# Mutating an antibody against a Poribacteria oxidoreductase domain

The starting design is an antibody Fv, a pair of heavy and light variable domains, seated on a patch of loops and helices in its target. That target is a Gfo/Idh/MocA-like oxidoreductase N-terminal domain-containing protein from a Poribacteria bacterium, and the sequence may represent just one domain. All structures and outcomes described here are computed predictions, not experimental measurements.

Target sequence: MYQVGILGNCCTHGVGAVGSLKSREDIKIIAGYESNPRRAKELSNALGFALAENYDEICENPDIDIVVITTDPCDKAEMVEKAGNAGKHIFLNKPFCP

Starting design: VH: EVQLQQSGAELVRAGSSVKMSCKASGYTFTNHAMNWVKQRPGQGLEWIGYINPRSGYTKYNEKFKGKTTLTVDKSSSTAYMQLRSLTSEDSAVYFCARGGNGESVGAMDYWGQGTTLTVSS VL: DIQMTQTTSSLSASLGDRVTISCRASQDINNNLNWYQQKPDGTVSLLIYYASSLESGVPSRFSGSGSGTDYSLTISNLEQEDIATYFCQQYGYDPKTFGGGTKLEIK

Predicted structure:
């Protein structure tokens, strides 16, 4: 059982990732974060539980194996760096900042 | 009705430790981070850190690392802050403050009444 | 640490006035900014989150604005109950940091 964290909800992509992953038997989504209020509300509703306090709470959580990065395109490089430095497996959605 | 009821005022001697409490009611305790904030007389506010009651994850302001320990008791919906090796610089009012959820993530949406700590030499 | 500066430490205004309280961050905090009210009895309440979103139950005479490094809290139609100290707080970078506060009095 791989444990997953969702980083961001740009253009509902965090919500989309929750929908795509919720039926898988080999994973469990245990955390998410988004700083924008509207996007955060949408993500929290999709998850069915409270968000983390910030991105670092997810990246630093030793129980999380995989992060799905669905932030704004310009933030994705920073998130990849944070998650990679914490030893997480990383899944990106499009678009990525050029 | 969300309420955070903090333990009473403390008068302690320098060099000792103190543990103060913050009892939450009116919401699902594990759905919100619990922050702690220090306010010295006539001074601003300093964020100490938070604990996520669901996971036990803690994040400390580096200034307070080694000074403080944050814990929770899920069964009683109570958060605790322990301060060690007390000095006069630790004399302050200490607040617990609930982290927002959903729309207000990142904010501290409900605050306890504060616990006054006085450290005597 | 991100320095949060409220250059006005004390402010006097009349009932019914419009008051603006400023807050400046030492670097761009991307609207990750909240405003709190501390009443004279020590009670602290959230007013505004994410720079401009009004917390539930807060009167609509309170509003927040700004972006980047410069943020403001505006109180229109000032009332007696608005006597308090107002703090800005950023959460864009760790640790969370507060401004020094602006004490508002009614003259």
């Amino acid at each position: 059982m791989y444990q997953v964290g969702i980083l961001g909800n740009c253009c509902t992509h965090g919500v989309g990732a929750v929908g795509s992953l919720k039926s898988r038997e080999d994973i469990k989504i245990i955390a998410g974060y988004e700083s924008n209020p509207r996007r955060a509300k949408e993500l929290s509703n999709a998850l069915g539980f409270a968000l983390a306090e910030n991105y670092d709470e997810i990246c630093e959580n030793p129980d999380i194996d995989i992060v799905v990065i669905t932030t704004d395109p310009c933030d994705k490089a920073e998130m990849v760096e944070k998650a990679g430095n914490a030893g997480k497996h990383i899944f990106l959605n499009k678009p990525f900042c050029p | 009705e969300v309420q955070l009821q903090q333990s009473g005022a403390e008068l302690v001697r320098a060099g000792s430790s103190v543990k103060m409490s913050c009892k939450a009611s009116g919401y699902t305790f594990t759905n919100h981070a619990m922050n702690w904030v220090k306010q010295r007389p006539g001074q601003g506010l300093e964020w100490i850190g938070y604990i996520n009651p669901r996971s036990g994850y803690t994040k400390y302001n580096e200034k307070f690392k080694g000074k403080t320990t944050l814990t929770v008791d899920k069964s009683s919906s109570t958060a605790y802050m322990q301060l060690r090796s007390l000095t006069s610089e630790d004399s302050a009012v200490y607040f617990c403050a609930r982290g927002g959820n959903g729309e207000s993530v990142g904010a501290m949406d409900y605050w306890g009444q504060g616990t006054t700590l006085t450290v005597s030499s | 640490d991100i320095q949060m500066t409220q250059t006005t430490s004390s402010l006097s205004a009349s009932l019914g006035d419009r008051v603006t309280i400023s807050c400046r961050a030492s670097q761009d905090i991307n609207n990750n900014l909240n405003w709190y009210q501390q009443k004279p009895d020590g009670t602290v309440s959230l007013l505004i989150y994410y720079a401009s979103s009004l917390e539930s139950g807060v009167p609509s005479r309170f509003s927040g604005s700004g972006s980047g490094t410069d943020y403001s809290l505006t109180i229109s139609n000032l009332e007696q109950e608005d006597i308090a100290t107002y703090f800005c707080q950023q959460y864009g970078y760790d640790p969370k940091t507060f401004g020094g506060g602006t004490k508002l009095e009614i003259k």

Residues are numbered sequentially along each chain, without an antibody numbering scheme.

The heavy CDR-H2 loop faces an acidic stretch. Heavy Tyr50 and Asn52 hydrogen-bond to target Glu57, heavy Tyr57 bonds to target Glu60, and heavy Lys59 forms salt bridges with target Asp56 and Glu60. Nearby, light Lys96 pairs with target Glu53, while light Asp94 lies close to the similarly charged target Asp56.

In CDR-H3, heavy Asn101 rests against target Ala50, heavy Glu103 pairs with target Lys41, and heavy Val105 meets target Tyr33 and Leu51. Light Tyr49 and Tyr50 together cover target Ser35 through Pro37.

## 1. Light Asn32 to Tyr and light Tyr91 to Arg

The binder is altered by light Asn32 to Tyr and light Tyr91 to Arg, and its predicted grip on the target is thereby tightened. The original residues, in CDR-L1 and CDR-L3 respectively, only graze the target. Light Tyr32 now lies against target Ser35 and hydrogen-bonds to it, while light Arg91 bonds to target Tyr33 and the backbone of target Ser35. Elsewhere, light Tyr50 trades its packing against target Asn36 for a hydrogen bond, and heavy Lys59 loses its bridge to target Glu60.

The new side chains seem better able to reach these polar groups, though this variant cannot divide the credit. It becomes the working design.

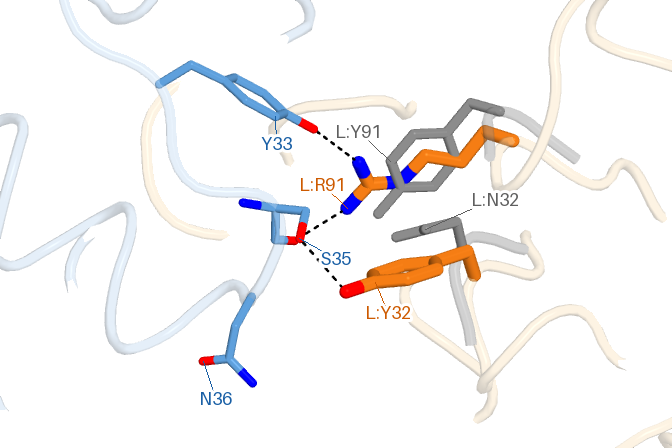
Light Asn32 to Tyr and light Tyr91 to Arg, with old side chains in gray, new ones in orange, and target Tyr33, Ser35 and Asn36 in blue. Each close-up shows one of several predicted models, with close polar atoms joined by dashes; the text goes by what most predictions agree on, which may be fewer bonds.

## 2. Heavy Asn101 to Arg

The modelled interaction between the target and the heavy Asn101 to Arg variant suffers badly. Asparagine at this CDR-H3 position sits against target Ala50. With arginine, the antibody has no reliable placement, so there are no new contacts to read. A long, charged side chain may simply not fit here. The working design keeps asparagine.

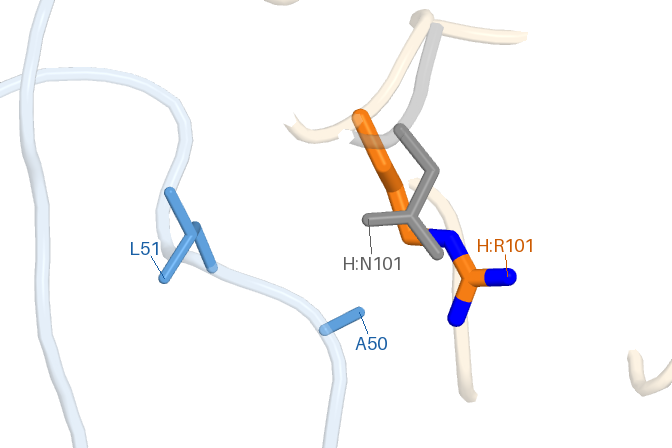
Heavy Asn101 to Arg, laid onto the earlier design's pose, with target Ala50 and Leu51.

## 3. Heavy Asn52 to Asp

Owing to heavy Asn52 to Asp, the complex is predicted to weaken. The asparagine in CDR-H2 touches target Glu57 and hydrogen-bonds to it. Aspartate still touches, but replaces that bond with a negative charge beside another negative charge. Heavy Glu103 also loses contact with target Pro37.

Asparagine and aspartate are nearly the same shape, so the loss probably reflects chemistry: an amide can donate a hydrogen bond to a carboxylate, whereas a second carboxylate repels it. The mutation is dropped.

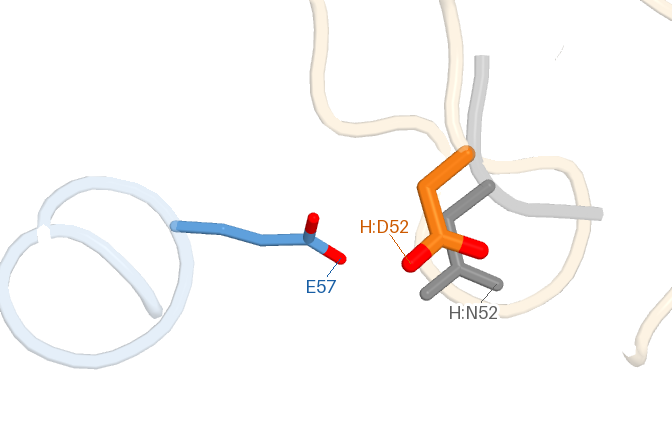
Heavy Asn52 to Asp beside target Glu57.

## 4. Light Asp94 to Gln

With light Asp94 to Gln, the binder is expected to grip the target about as well as the working design does. The neutral glutamine in CDR-L3 removes the like-charge pairing with target Asp56, but only brushes target Asn54. Heavy Lys59 regains its bridge to target Glu60, while the framework residue light Tyr49 loses touch with target Pro37. These shifts may cancel, or the repulsion may cost little to begin with. Aspartate stays.

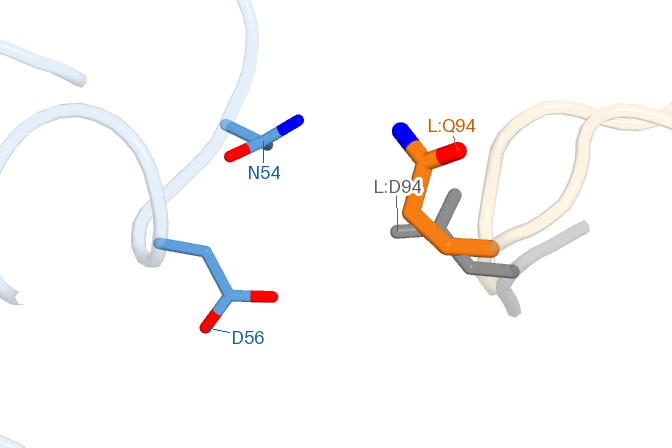
Light Asp94 to Gln with target Asn54 and Asp56.

## 5. Light Arg91 to Thr

After light Arg91 to Thr, the antibody is predicted to bind more loosely. Arginine hydrogen-bonds to target Tyr33 and the backbone of target Ser35, whereas threonine makes no lasting contact. Threonine can form hydrogen bonds too, but is probably too short to deliver them from here, and it lacks arginine's charge. The working design is unchanged.

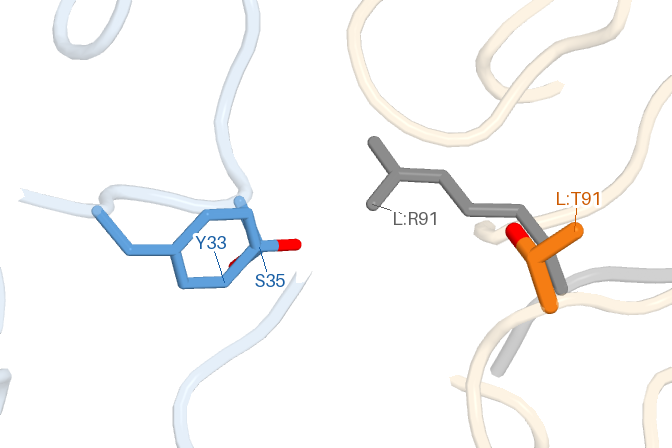
Light Arg91 to Thr with target Tyr33 and Ser35.

## 6. Light Arg91 to Tyr and light Asp94 to Gln

This variant combines light Arg91 to Tyr with light Asp94 to Gln, and the result is a looser predicted binder than the working design. The restored tyrosine has no stable contact, so the bonds to target Tyr33 and Ser35 vanish. Light Gln94 again exchanges the charge conflict at target Asp56 for a faint touch on target Asn54, and light Tyr49 again leaves target Pro37.

Because glutamine alone makes little difference, losing arginine is the likelier cause. Neither mutation is kept.

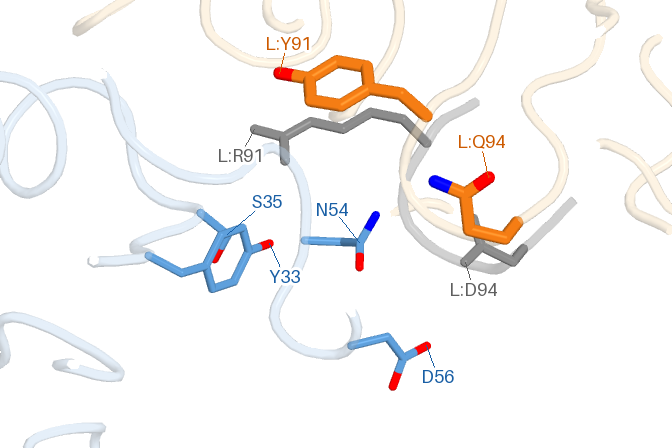
Light Arg91 to Tyr and light Asp94 to Gln with target Tyr33, Ser35, Asn54 and Asp56.

## 7. Heavy Asn52 to Ile

The binder is altered by heavy Asn52 to Ile, and its computed grip is greatly loosened. Where asparagine bonds to target Glu57, isoleucine offers only a branched hydrocarbon, and no dependable binding arrangement emerges. Together with the aspartate variant, this suggests that the position needs a compact hydrogen-bond donor, and that merely avoiding negative charge is insufficient. Asparagine remains.

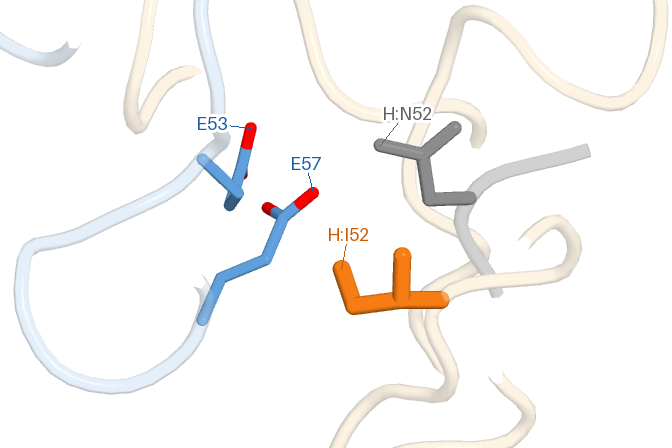
Heavy Asn52 to Ile with target Glu53 and Glu57.

## 8. Heavy Ser104 to Tyr

The predicted interaction between the target and the heavy Ser104 to Tyr variant benefits. Neither side chain makes a persistent target contact, although neighbouring heavy Val105 now reaches target Ala40. The larger ring may influence how CDR-H3 sits, but the contacts offer no direct explanation. Heavy Tyr104 joins the working design.

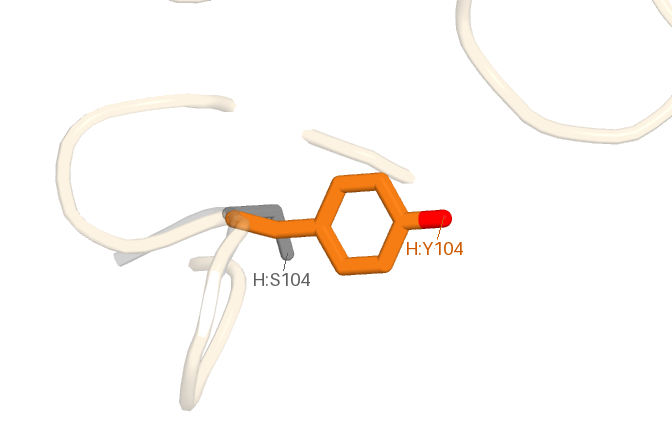
Heavy Ser104 to Tyr, with no target residue close enough to be drawn.

## 9. Light Tyr32 to Phe

Following light Tyr32 to Phe, the modelled complex holds about as firmly as before. Removing the hydroxyl eliminates the hydrogen bond to target Ser35, while the ring still rests against that residue. The bond therefore seems to add little, perhaps because water can satisfy the same groups. The working design retains tyrosine.

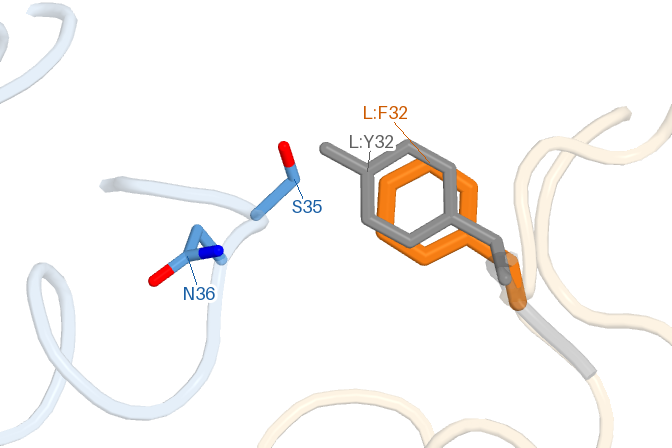
Light Tyr32 to Phe with target Ser35 and Asn36.

## 10. Light Arg91 to Tyr

With light Arg91 to Tyr alone, the binder is predicted to grip the target worse. In the current working design, arginine's hydrogen bond goes to the backbone of target Ser35, and tyrosine makes that bond too. Heavy Lys59 regains its bridge to target Glu60, while heavy Glu103 loses its close packing with target Lys41.

These contacts do not clearly explain the loss. One possibility, consistent with both threonine and tyrosine, is that arginine's positive charge suits this generally acidic surface. Arginine stays.

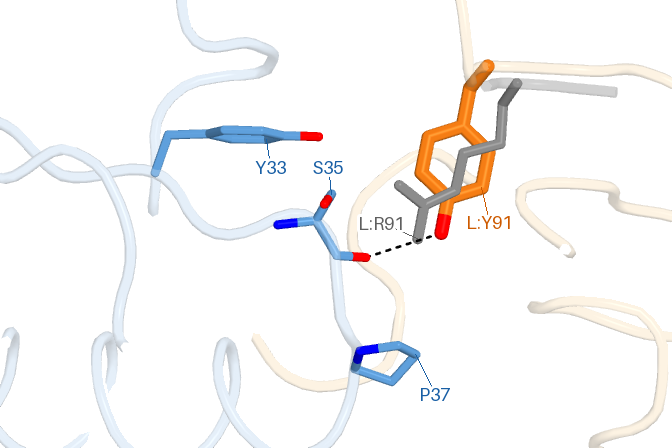
Light Arg91 to Tyr with target Tyr33, Ser35 and Pro37.

## 11. Heavy Val105 to Ile and light Arg91 to Tyr

After heavy Val105 to Ile and light Arg91 to Tyr, the antibody is expected to bind more loosely. Isoleucine preserves valine's contacts with target Tyr33 and Ala40 and also reaches target Ser35. Light Tyr91 only skims target Ser35 and Pro37, without arginine's backbone bond. Light Lys96 gains a salt bridge to target Glu53.

Removing arginine is already unfavorable alone, so this pair says little about isoleucine itself. The variant is set aside.

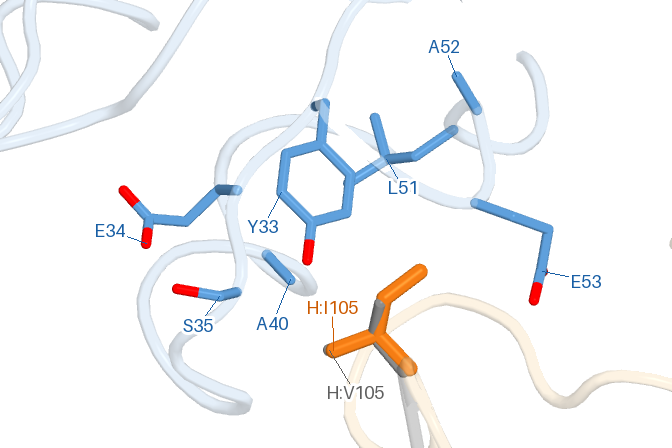
Heavy Val105 to Ile with target Tyr33, Glu34, Ser35, Ala40, Leu51, Ala52 and Glu53.

## 12. Heavy Glu103 to Gly

Here the mutation is heavy Glu103 to Gly, and the result is a looser predicted binder than the working design. Glutamate lies along target Pro37 and Lys41 and forms a salt bridge with the lysine. Glycine scarcely meets either, and heavy Val105 loses contact with target Ala40. The missing charge pair and packing probably both matter, and glycine may also make CDR-H3 more flexible. Glutamate is retained.

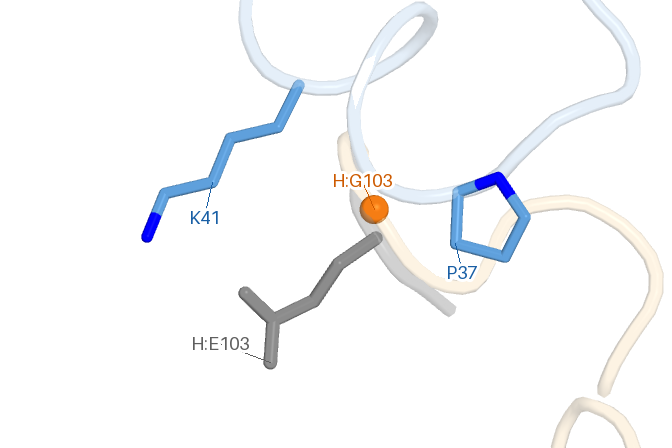
Heavy Glu103 to Gly with target Pro37 and Lys41.

## 13. Heavy Lys59 to Ser

The binder is altered by heavy Lys59 to Ser, and its predicted grip is kept much as it was. Serine makes no consistent contact, so the salt bridge from CDR-H2 to target Asp56 disappears. However, so does the close approach of light Asp94 to that same aspartate. Losing an attraction and a repulsion together may balance out, or both may be weak. The working design keeps lysine.

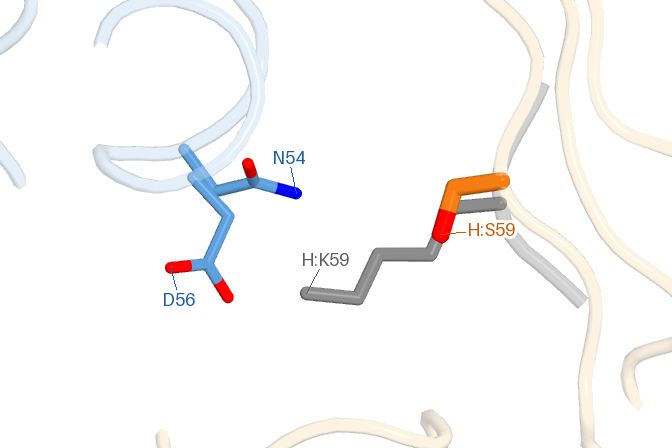
Heavy Lys59 to Ser with target Asn54 and Asp56.

## 14. Light Tyr50 to Glu

The computed interaction between the target and the light Tyr50 to Glu variant suffers. This CDR-L2 tyrosine hydrogen-bonds to target Asn36 and leans on target Pro37. Glutamate keeps only the proline contact. Beyond the lost bond, a flexible acid is probably a poorer partner for proline than a flat aromatic ring. The mutation is not carried forward.

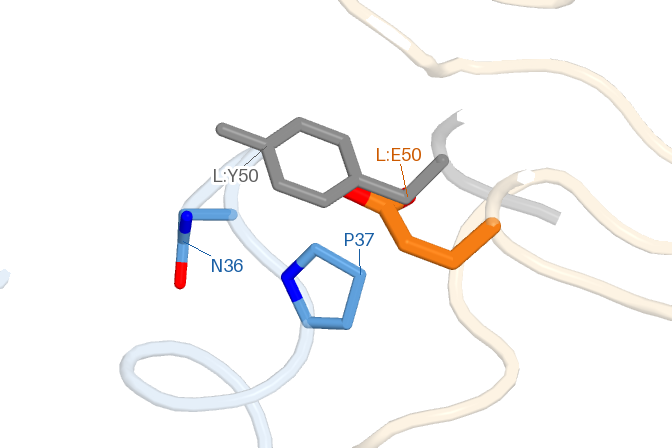
Light Tyr50 to Glu with target Asn36 and Pro37.

## 15. Heavy Val105 to Ile

Owing to heavy Val105 to Ile, this time alone, the complex is predicted to strengthen. Both side chains touch target Tyr33 and Ala40, so no new partner explains the gain. Isoleucine keeps valine's branching and adds a carbon, which may fill the same nonpolar space more snugly. In variant 11, the loss of light Arg91 apparently outweighs any such benefit. Heavy Ile105 enters the working design.

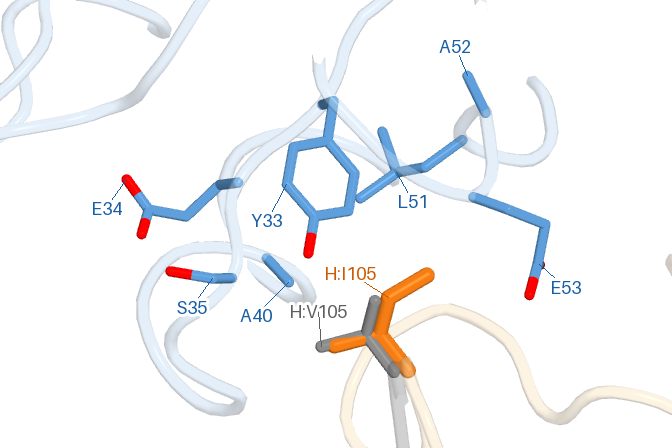
Heavy Val105 to Ile with target Tyr33, Glu34, Ser35, Ala40, Leu51, Ala52 and Glu53.

## 16. Heavy Glu103 to Arg and light Tyr32 to Ser

With heavy Glu103 to Arg and light Tyr32 to Ser, the binder is predicted to grip the target far worse. It cannot be placed reliably, so only the old contacts offer clues. Arginine would put a positive charge where glutamate pairs with target Lys41, and serine would remove the ring covering target Ser35. Either or both could be responsible, and neither is kept.

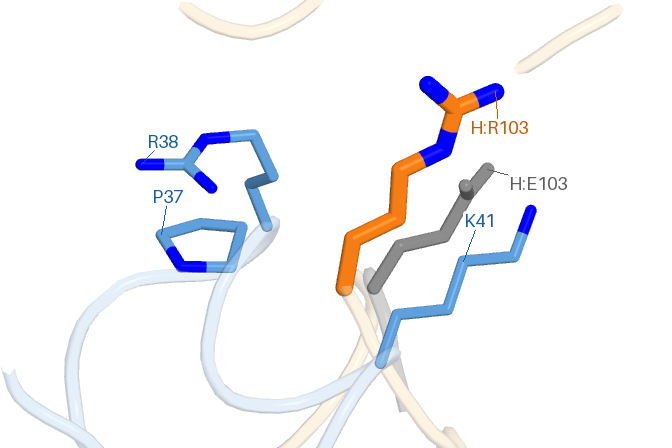
Heavy Glu103 to Arg with target Pro37, Arg38 and Lys41.

## The final design

The best design is variant 15, carrying light Asn32 to Tyr, light Tyr91 to Arg, heavy Ser104 to Tyr and heavy Val105 to Ile. Its predicted binding is far better than the starting design's, with moderate confidence in the modelled interface.

Final design: VH: EVQLQQSGAELVRAGSSVKMSCKASGYTFTNHAMNWVKQRPGQGLEWIGYINPRSGYTKYNEKFKGKTTLTVDKSSSTAYMQLRSLTSEDSAVYFCARGGNGEYIGAMDYWGQGTTLTVSS VL: DIQMTQTTSSLSASLGDRVTISCRASQDINNYLNWYQQKPDGTVSLLIYYASSLESGVPSRFSGSGSGTDYSLTISNLEQEDIATYFCQQRGYDPKTFGGGTKLEIK

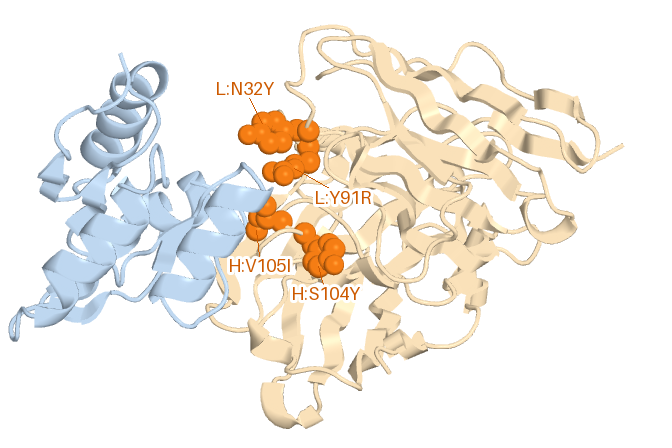
The whole final complex, with the target in pale blue, the binder in pale orange, and side chains that differ from the start as orange spheres.

## What this target wants from a binder

On the target's acidic stretch, the predictions favor a compact hydrogen-bond donor, heavy Asn52, facing target Glu57. Heavy Tyr50 and Tyr57 also bond to this stretch, though their importance is untested. The charges of heavy Lys59 and light Asp94 each appear dispensable.

Around target Tyr33 to Pro37, they favor the long, positive light Arg91 and the aromatic, hydrogen-bonding light Tyr50. Tyrosine and phenylalanine serve about equally at light position 32.

In CDR-H3, they favor the modestly sized heavy Asn101 beside target Ala50, the acidic heavy Glu103 opposite target Lys41, and the hydrophobic heavy Ile105 against target Tyr33 and Ala40. Heavy Tyr104 seems to help indirectly.

The predictions argue against an acid or a branched hydrophobe at heavy position 52, arginine at heavy position 101, removing the glutamate at heavy position 103, an acid at light position 50, and threonine or tyrosine in place of light Arg91.